The target is a phosphoribosyltransferase from Atribacterota. The site lies where a helical surface meets neighboring strands and a loop, and the binder is a 112-residue nanobody. Structures and changes in binding alike are computed, and none has been measured.

Target sequence: MGGSQEGTLVERISWDDFAARVQVLLPLLQGWNPDCIVAVNAEGLLLGGLVNRILQKEVRTMGVREEPWEILWEGIGNLQGKRVAMVSGRFLRESTQEKIEAFLKDRGALSVLKMVILGRKGDYSCFPEKTEKTLFPWEEHATR

Starting nanobody: EVQLVESGGGLVQAGGSLRLSCVASGITDDSNILAWYRQPPGNERDWVATIRRDLTHYADSVKGRFTVSRDNAKNTLYLQMNSLEPEDTATYYCWDNYDNIWGQGTLVTVSS

Predicted complex (target, then binder):
Amino acid sequence: MGGSQEGTLVERISWDDFAARVQVLLPLLQGWNPDCIVAVNAEGLLLGGLVNRILQKEVRTMGVREEPWEILWEGIGNLQGKRVAMVSGRFLRESTQEKIEAFLKDRGALSVLKMVILGRKGDYSCFPEKTEKTLFPWEEHATR
Amino acid sequence: EVQLVESGGGLVQAGGSLRLSCVASGITDDSNILAWYRQPPGNERDWVATIRRDLTHYADSVKGRFTVSRDNAKNTLYLQMNSLEPEDTATYYCWDNYDNIWGQGTLVTVSS
């Protein structure tokens, strides 16, 4: 019973919480009806995989670094005339998302809907009300 | 504290029009995402339209018939519904993504 306790200082999101929040947004994506999903970095793959379980659209991927800005890899190809759902994780800045959107439009994307895991950014966010201090289910027992 | 209150629902004949309103009190950030959803009787809640700043998105089933708009001075979200069909019968809800808050809903019934 001893030792320091985290109390209510560190909020944790369970896998069930994560899935439930995505489920609220899923009808939006279904109604918007993308031609493909572009998943950015590992957390984009997590979100993209979850939403694509229902959408069953083609998934294309890319990896980026913000500092310095660089596309590390991409399997994007030709997007001429396509409606693209771009999905990304918690930490990509809005300016980085704009650079990625510009890249996708240069590849011919007709429109890009941006969905993120965390923060008040993108077109839709799973957890706009949460902060970077929130622990997510893929992060084991972090206490700082 | 954010509260959402819908109004403007009612009975209308097919081919008619209605305008729904959602007054969003307590919202202090004009970059928030607001949306309309609807729940037909006996069915799940479906997305209808979303607005953030000047960007709007619509479900395919309503595109060209419905228009979402926002009056920031009045903190009010609108849904203009034209060319209504019986399949549009539902309880309509507004939703604030930032706080994950729903309104109470307003019933729209479209008679054939």
């Amino acid at each position: 019973m001893g030792g320091s306790q985290e109390g209510t200082l560190v909020e944790r999101i369970s896998w069930d919480d994560f899935a439930a929040r995505v489920q609220v947004l899923l009808p939006l994506l279904q109604g918007w009806n993308p031609d493909c999903i572009v998943a950015v970095n590992a957390e984009g793959l997590l979100l993209g995989g979850l939403v694509n379980r229902i959408l069953q659209k083609e998934v294309r991927t890319m990896g980026v670094r913000e500092e310095p800005w660089e596309i590390l890899w991409e399997g994007i190809g030709n997007l001429q005339g396509k409606r693209v759902a771009m999905v990304s994780g918690r930490f990509l800045r809005e300016s980085t998302q704009e650079k990625i959107e510009a890249f996708l439009k240069d590849r011919g994307a007709l429109s890009v809907l941006k969905m993120v895991i965390l923060g008040r950014k993108g077109d839709y966010s799973c957890f706009p009300e949460k902060t970077e201090k929130t622990l997510f289910p893929w992060e084991e027992h972090a206490t700082r | 504290e954010v509260q959402l209150v819908e109004s403007g629902g009612g009975l209308v004949q097919a081919g008619g029009s209605l305008r729904l309103s959602c007054v969003a009190s307590g919202i202090t950030d004009d970059s928030n995402i607001l949306a309309w959803y609807r729940q037909p009787p006996g069915n799940e809640r479906d997305w209808v339209a979303t607005i953030r700043r000047d960007l709007t998105h619509y479900a395919d089933s309503v595109k060209g018939r419905f228009t979402v708009s926002r009056d920031n001075a009045k903190n009010t979200l609108y849904l203009q519904m034209n060319s209504l069909e019986p399949e549009d019968t539902a309880t309509y809800y507004c939703w604030d993504n930032y706080d994950n808050i729903w309104g109470q809903g307003t019933l729209v019934t479209v008679s054939s």

Residues are numbered sequentially along each chain, not by an antibody scheme. Every swap is in the nanobody, and each candidate is built on and compared with the baseline, the best design so far.

What's the likely effect of Leu55Glu/Tyr98Trp, in CDR2 and CDR3 respectively? The starting design has no reliable pose, so neither old residue has contacts to describe.

Result: Likely a large gain in binding, and this becomes the baseline. Trp98 packs against the target's Arg120 and Lys121, whose long side chains may suit a broad ring, while Glu55 grazes its Trp32 and Arg83. Neither swap can be credited alone.

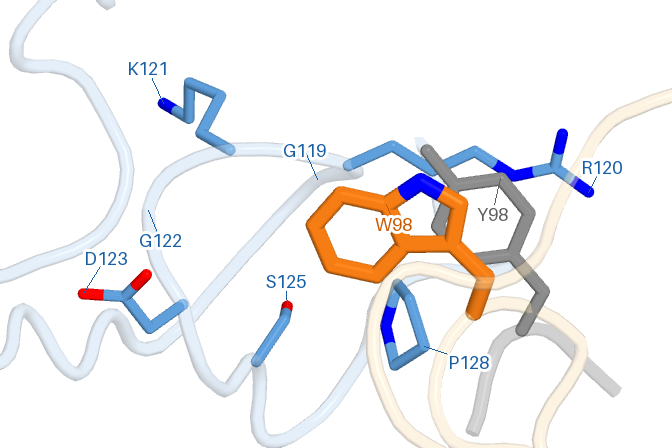
Tyr98Trp near Arg120 and Lys121, with the old side chain gray, the new one orange and target residues blue. Here and below, any dashes link polar atoms that lie close in one sampled model; some don't hold up in repeat predictions, and the text doesn't count them.

Would His57Tyr in CDR2 be a gain or a loss? His57 rests on the target's Gly31 and Trp32 and hydrogen-bonds to the Gly31 backbone.

Result: A predicted gain, carried forward. Tyr57 keeps that packing, adds the target's Leu28 and hydrogen-bonds to its Tyr124 instead. The larger ring probably covers this hydrophobic patch better. The binder's Arg52 also reaches the target's Val112 and Leu113.

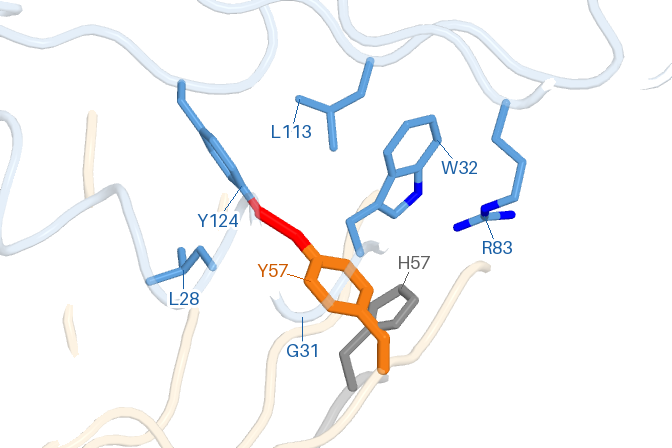
His57Tyr with target residues Leu28, Gly31, Trp32 and Tyr124.

Does Thr50Ile/Tyr57Phe, both in CDR2, hurt binding? Thr50 only brushes the target's Leu28 and Tyr124, while Tyr57 has the contacts just described.

Result: Yes, predicted binding suffers. Ile50 packs on Leu28, but the binder's Tyr37 and Trp47 lose their hold on it. Phe57, lacking a hydroxyl, gives up the Tyr124 bond, and Trp32 packing goes too. Either swap could be responsible.

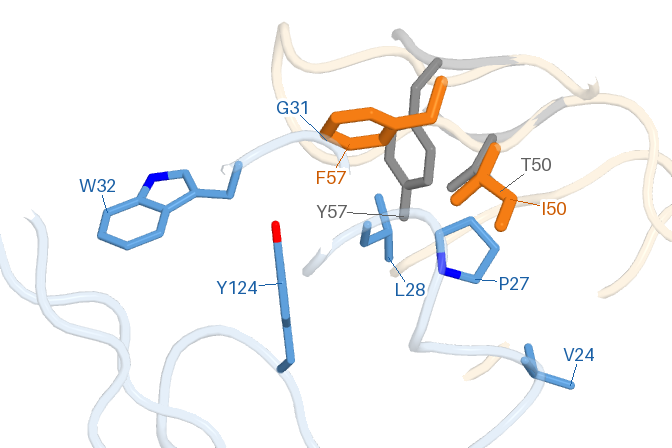
Thr50Ile/Tyr57Phe near target Leu28, Gly31 and Trp32, with the old binder laid onto the new pose.

Could Asn97Thr in CDR3 weaken the interaction? Asn97 packs on the target's Tyr124 and hydrogen-bonds to the backbone of its Ser125.

Result: Yes, it likely weakens it. Thr97 just skims the target's Leu28, Tyr124 and Pro128, and the bond is gone. The shorter, branched side chain probably cannot reach the backbone as the amide does.

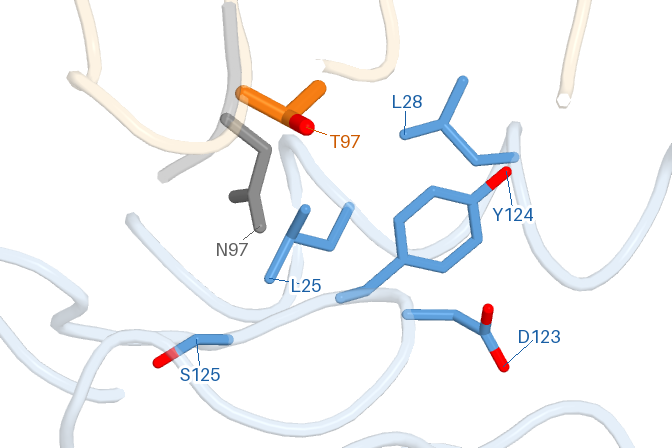
Asn97Thr beside target residues Tyr124 and Ser125.

Relative to the baseline, is Thr50Ile/Arg53Lys a tighter or a looser binder? Thr50 lightly touches the target's Leu28 and Tyr124. Arg53, also in CDR2, forms a salt bridge with the target's Asp123 and lies near its like-charged Lys114.

Result: Looser, by prediction. The pose shifts, Ile50 presses on the target's Pro27 and Leu28, and Lys53 finds no lasting partner. The binder's Tyr37 and Trp47 again lose Leu28, hinting that isoleucine crowds them, though the lost salt bridge may also matter.

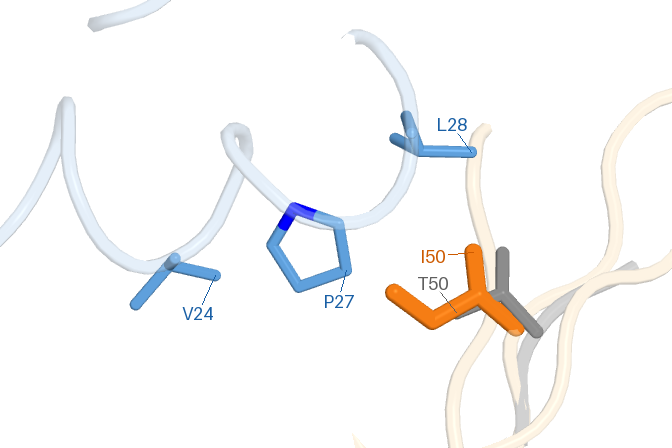
Thr50Ile near target Val24, Pro27 and Leu28, with the old binder laid onto the new pose.

What's the likely effect of Asn97Gln? It lengthens by one carbon the amide side chain that touches the target's Tyr124 and Ser125.

Result: Likely a large loss in binding. Gln97 keeps the Ser125 backbone bond but not the Tyr124 packing, and the binder's Arg52 leaves the target's Val112 and Leu113. The bond alone seems insufficient, with the extra length perhaps displacing the binder.

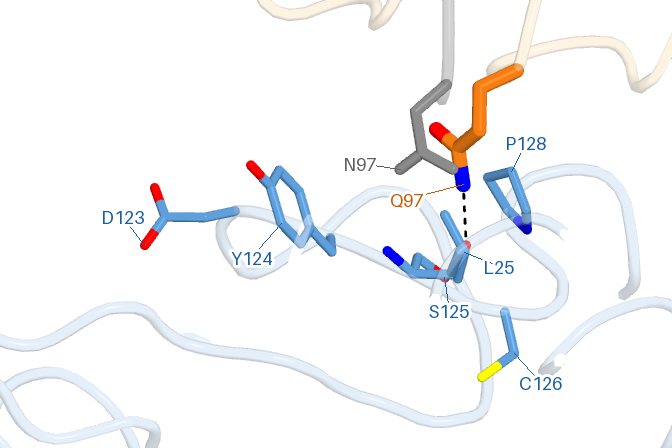
Asn97Gln with target residues Asp123, Tyr124 and Ser125.

Would Ile33Tyr/Asn97Leu be a gain or a loss? Ile33, in CDR1, lies against the target's Asp123 and Tyr124, while Asn97 holds its Tyr124 and Ser125.

Result: A large predicted loss, leaving no trustworthy pose. Added bulk at 33 and a side chain unable to hydrogen-bond at 97 are both plausible causes, which this candidate cannot separate.

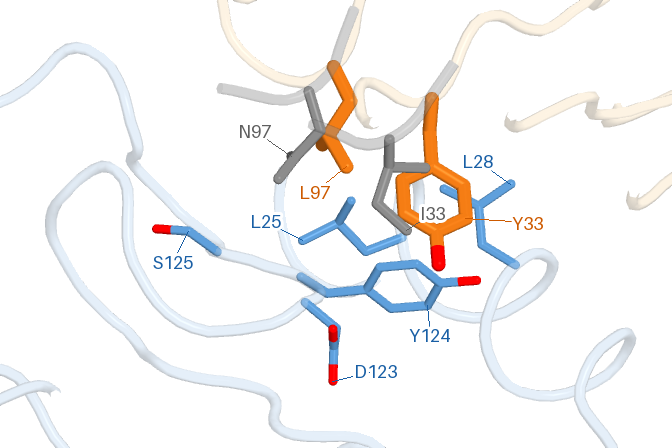
Ile33Tyr/Asn97Leu near target residues Asp123, Tyr124 and Ser125.

Does Thr50Pro hurt binding? The threonine makes only glancing contact with the target's Leu28 and Tyr124.

Result: Yes, modelled binding suffers. Pro50 packs on Leu28, but the binder's Arg52 loses the target's Val112 and Leu113. Proline may distort the base of CDR2. As with isoleucine, closer contact with Leu28 from here does not yield a better design.

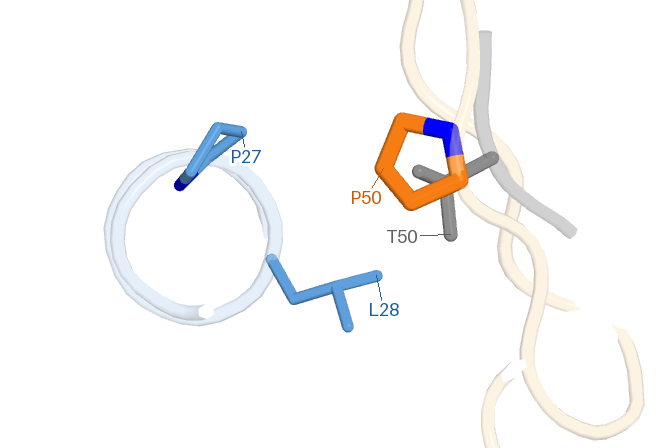
Thr50Pro beside target Pro27 and Leu28, with the old binder laid onto the new pose.

Could Trp98Asp weaken the interaction? In the baseline, Trp98 packs on the target's Arg120 and Lys121, bonds to Arg120 through its own backbone, and hydrogen-bonds to the backbone of the target's Gly122.

Result: Yes, it likely weakens it greatly, and no dependable pose remains. An acid might seem a natural partner for two basic residues, but this spot appears to need a broad packing surface more than an opposite charge.

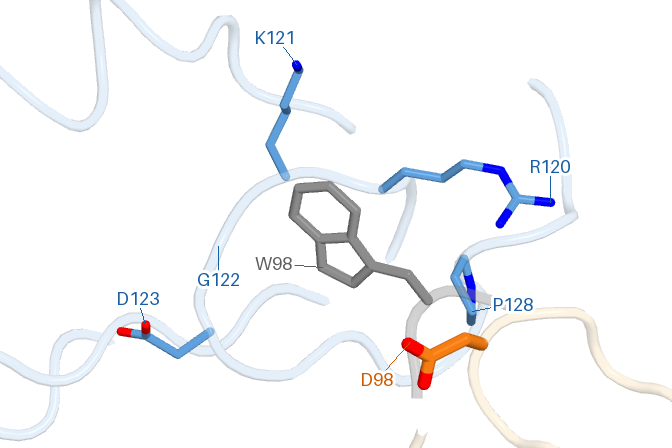
Trp98Asp with target residues Arg120, Lys121 and Gly122.

Is Asn97Tyr a tighter or a looser binder than the baseline? A ring replaces the amide that meets the target's Tyr124 and Ser125.

Result: Much looser, as computed. Tyr97 keeps the Ser125 backbone bond and packs on the target's Leu25, Tyr124, Ser125 and Pro128, yet the binder's Arg52 loses its Val112 and Leu113 contacts. The bulk may gain local contact at the expense of the overall fit.

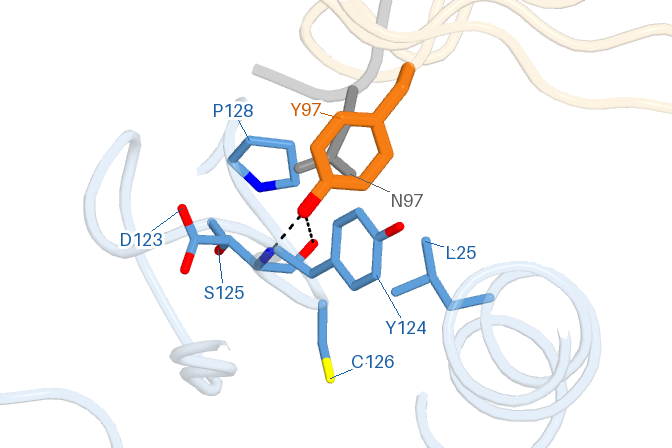
Asn97Tyr among target residues Leu25, Tyr124, Ser125 and Pro128.

What's the likely effect of Ile33His? The CDR1 isoleucine packs on the target's Asp123 and Tyr124.

Result: Likely a gain in binding, and this is the new baseline. His33 hydrogen-bonds to the Asp123 backbone, which isoleucine's side chain cannot do. The binder's Arg52 now packs on Tyr124, and its Trp98 on both Asp123 and Tyr124. A closer grip on this loop seems to outweigh losing the Tyr37 contact with target Leu28 and the Arg52 bond to target Val112.

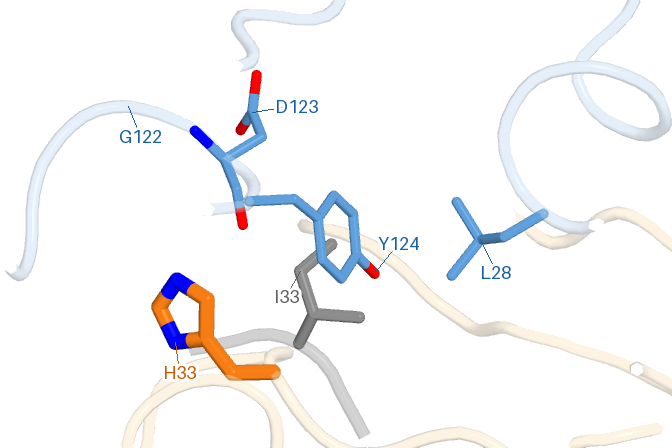
Ile33His beside target residues Gly122, Asp123 and Tyr124.

Would Asn97Leu on its own be a gain or a loss? Asn97 still packs on the target's Tyr124 and bonds to the Ser125 backbone.

Result: A large loss is predicted. Leu97 retains the packing but cannot make the bond, and neighboring Trp98 loses the target's Asp123 and Tyr124. Similar size without polarity appears inadequate, and this swap could account for the earlier loss alongside Ile33Tyr.

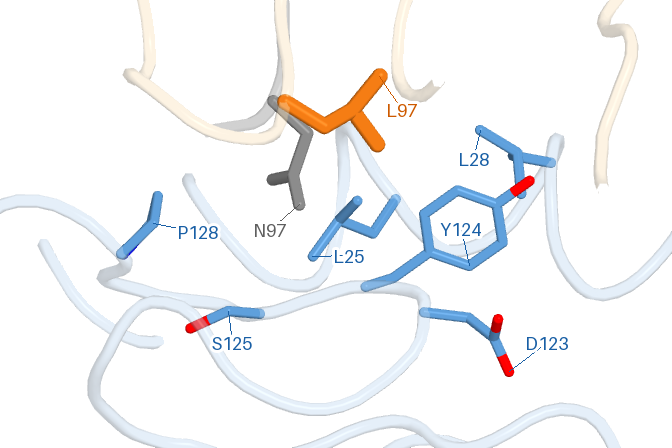
Asn97Leu with target residues Leu25, Tyr124 and Ser125.

Does Asn97Asp hurt binding? It keeps the shape of the residue contacting the target's Tyr124 and Ser125 but turns the amide into an acid.

Result: Yes, predicted binding suffers badly. Asp97 packs on Tyr124 without bonding to Ser125, and the binder's Arg52 loses its salt bridge with the target's Asp123. Aspartate's side chain has no hydrogen-bond donor, and its charge may be unwelcome near Asp123.

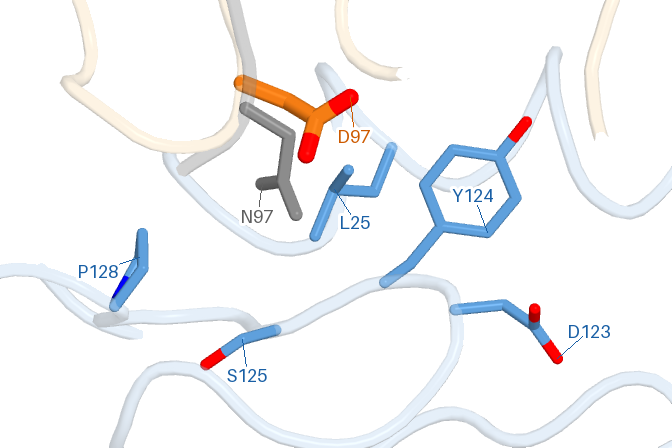
Asn97Asp near target residues Asp123, Tyr124 and Ser125.

Could Asn97Gly weaken the interaction? It removes the side chain that engages the target's Tyr124 and Ser125.

Result: Yes, it likely does. Gly97 has only a faint contact with the target's Pro128, and the binder's Trp98 loses packing on target Lys121 and Asp123. Glycine and threonine cost less than the other replacements, suggesting that a gap is tolerated better than an oversized or chemically mismatched group.

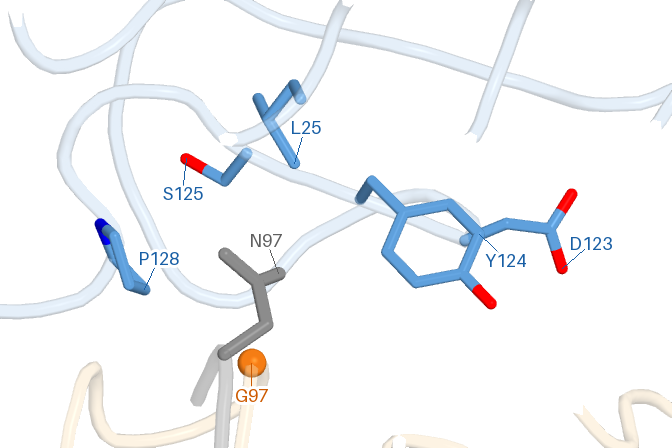
Asn97Gly with target residues Tyr124, Ser125 and Pro128.

Relative to the baseline, is Glu55Ser tighter or looser? Glu55 now hydrogen-bonds to the target's Trp32 and forms a salt bridge with its Arg83.

Result: Looser in the model. Ser55 makes no stable contact, and the binder's Arg53 loses a salt bridge to the target's Glu101. Serine probably lacks both the reach and the charge to anchor this edge.

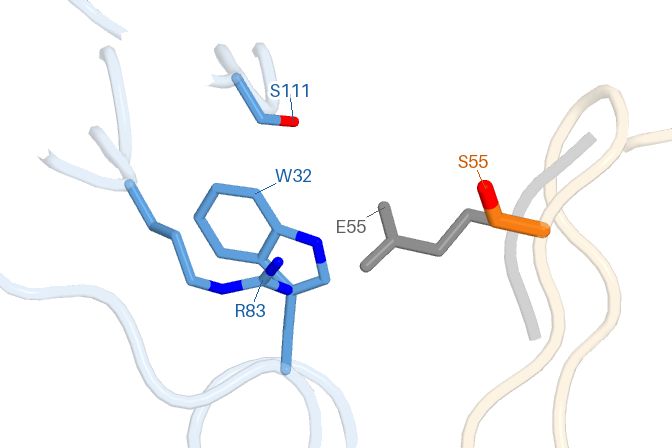
Glu55Ser near target residues Trp32 and Arg83.

What's the likely effect of Trp98Tyr? Trp98 packs on the target's Arg120, Lys121, Asp123 and Tyr124, and its backbone bonds to Arg120.

Result: Likely no real change, so the baseline keeps tryptophan. Tyr98 retains the Arg120 bond and the packing on Arg120 and Lys121, trading the rest for hydrogen bonds to the target's Lys121 and Gly122 backbone. Either ring seems to serve, hinting that Leu55Glu mattered more in the first candidate, although the background differs.

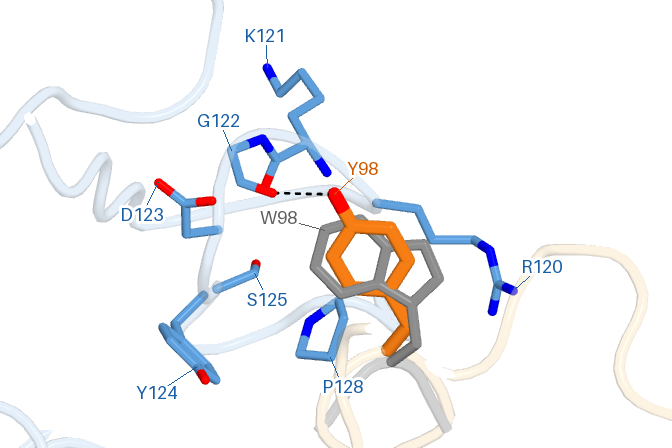
Trp98Tyr with target residues Arg120, Lys121 and Gly122.

The best design overall carries Ile33His/Leu55Glu/His57Tyr/Tyr98Trp. It has a confidently modelled interface and is predicted to bind far better than the start.

Final nanobody: EVQLVESGGGLVQAGGSLRLSCVASGITDDSNHLAWYRQPPGNERDWVATIRRDETYYADSVKGRFTVSRDNAKNTLYLQMNSLEPEDTATYYCWDNWDNIWGQGTLVTVSS

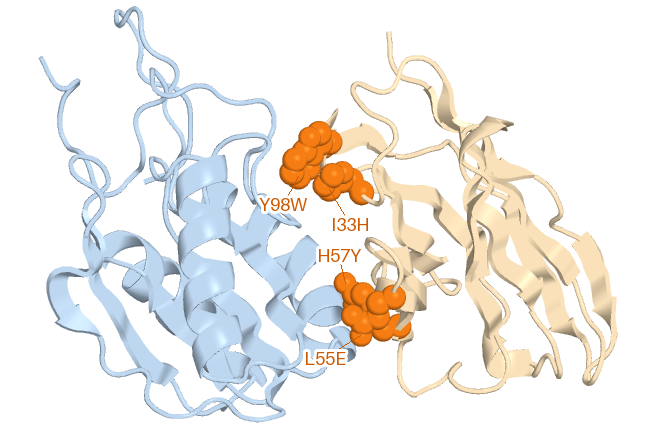
The whole final complex, with the target pale blue, the binder pale orange and side chains that differ from the start as orange spheres.

The predictions favor a binder that grips the target's loop from Arg120 to Ser125. That means an aromatic ring at binder position 98, histidine at 33 to bond to the Asp123 backbone, and above all asparagine at 97, which outperforms every replacement tried. The binder's Arg52 and Arg53 pair with target Asp123, and its Asp99 with target Arg120, though none is tested alone.

On the helical surface, they favor tyrosine at 57 against the target's Leu28 and Trp32, and glutamate at 55 to engage Trp32 and Arg83. The binder's untested Tyr37, Trp47, Trp95 and Trp102 add aromatic cover between target Val24 and Gly31. The predictions argue against changing the size or chemistry of Asn97, aspartate at 98, serine at 55, and proline or possibly isoleucine in place of Thr50.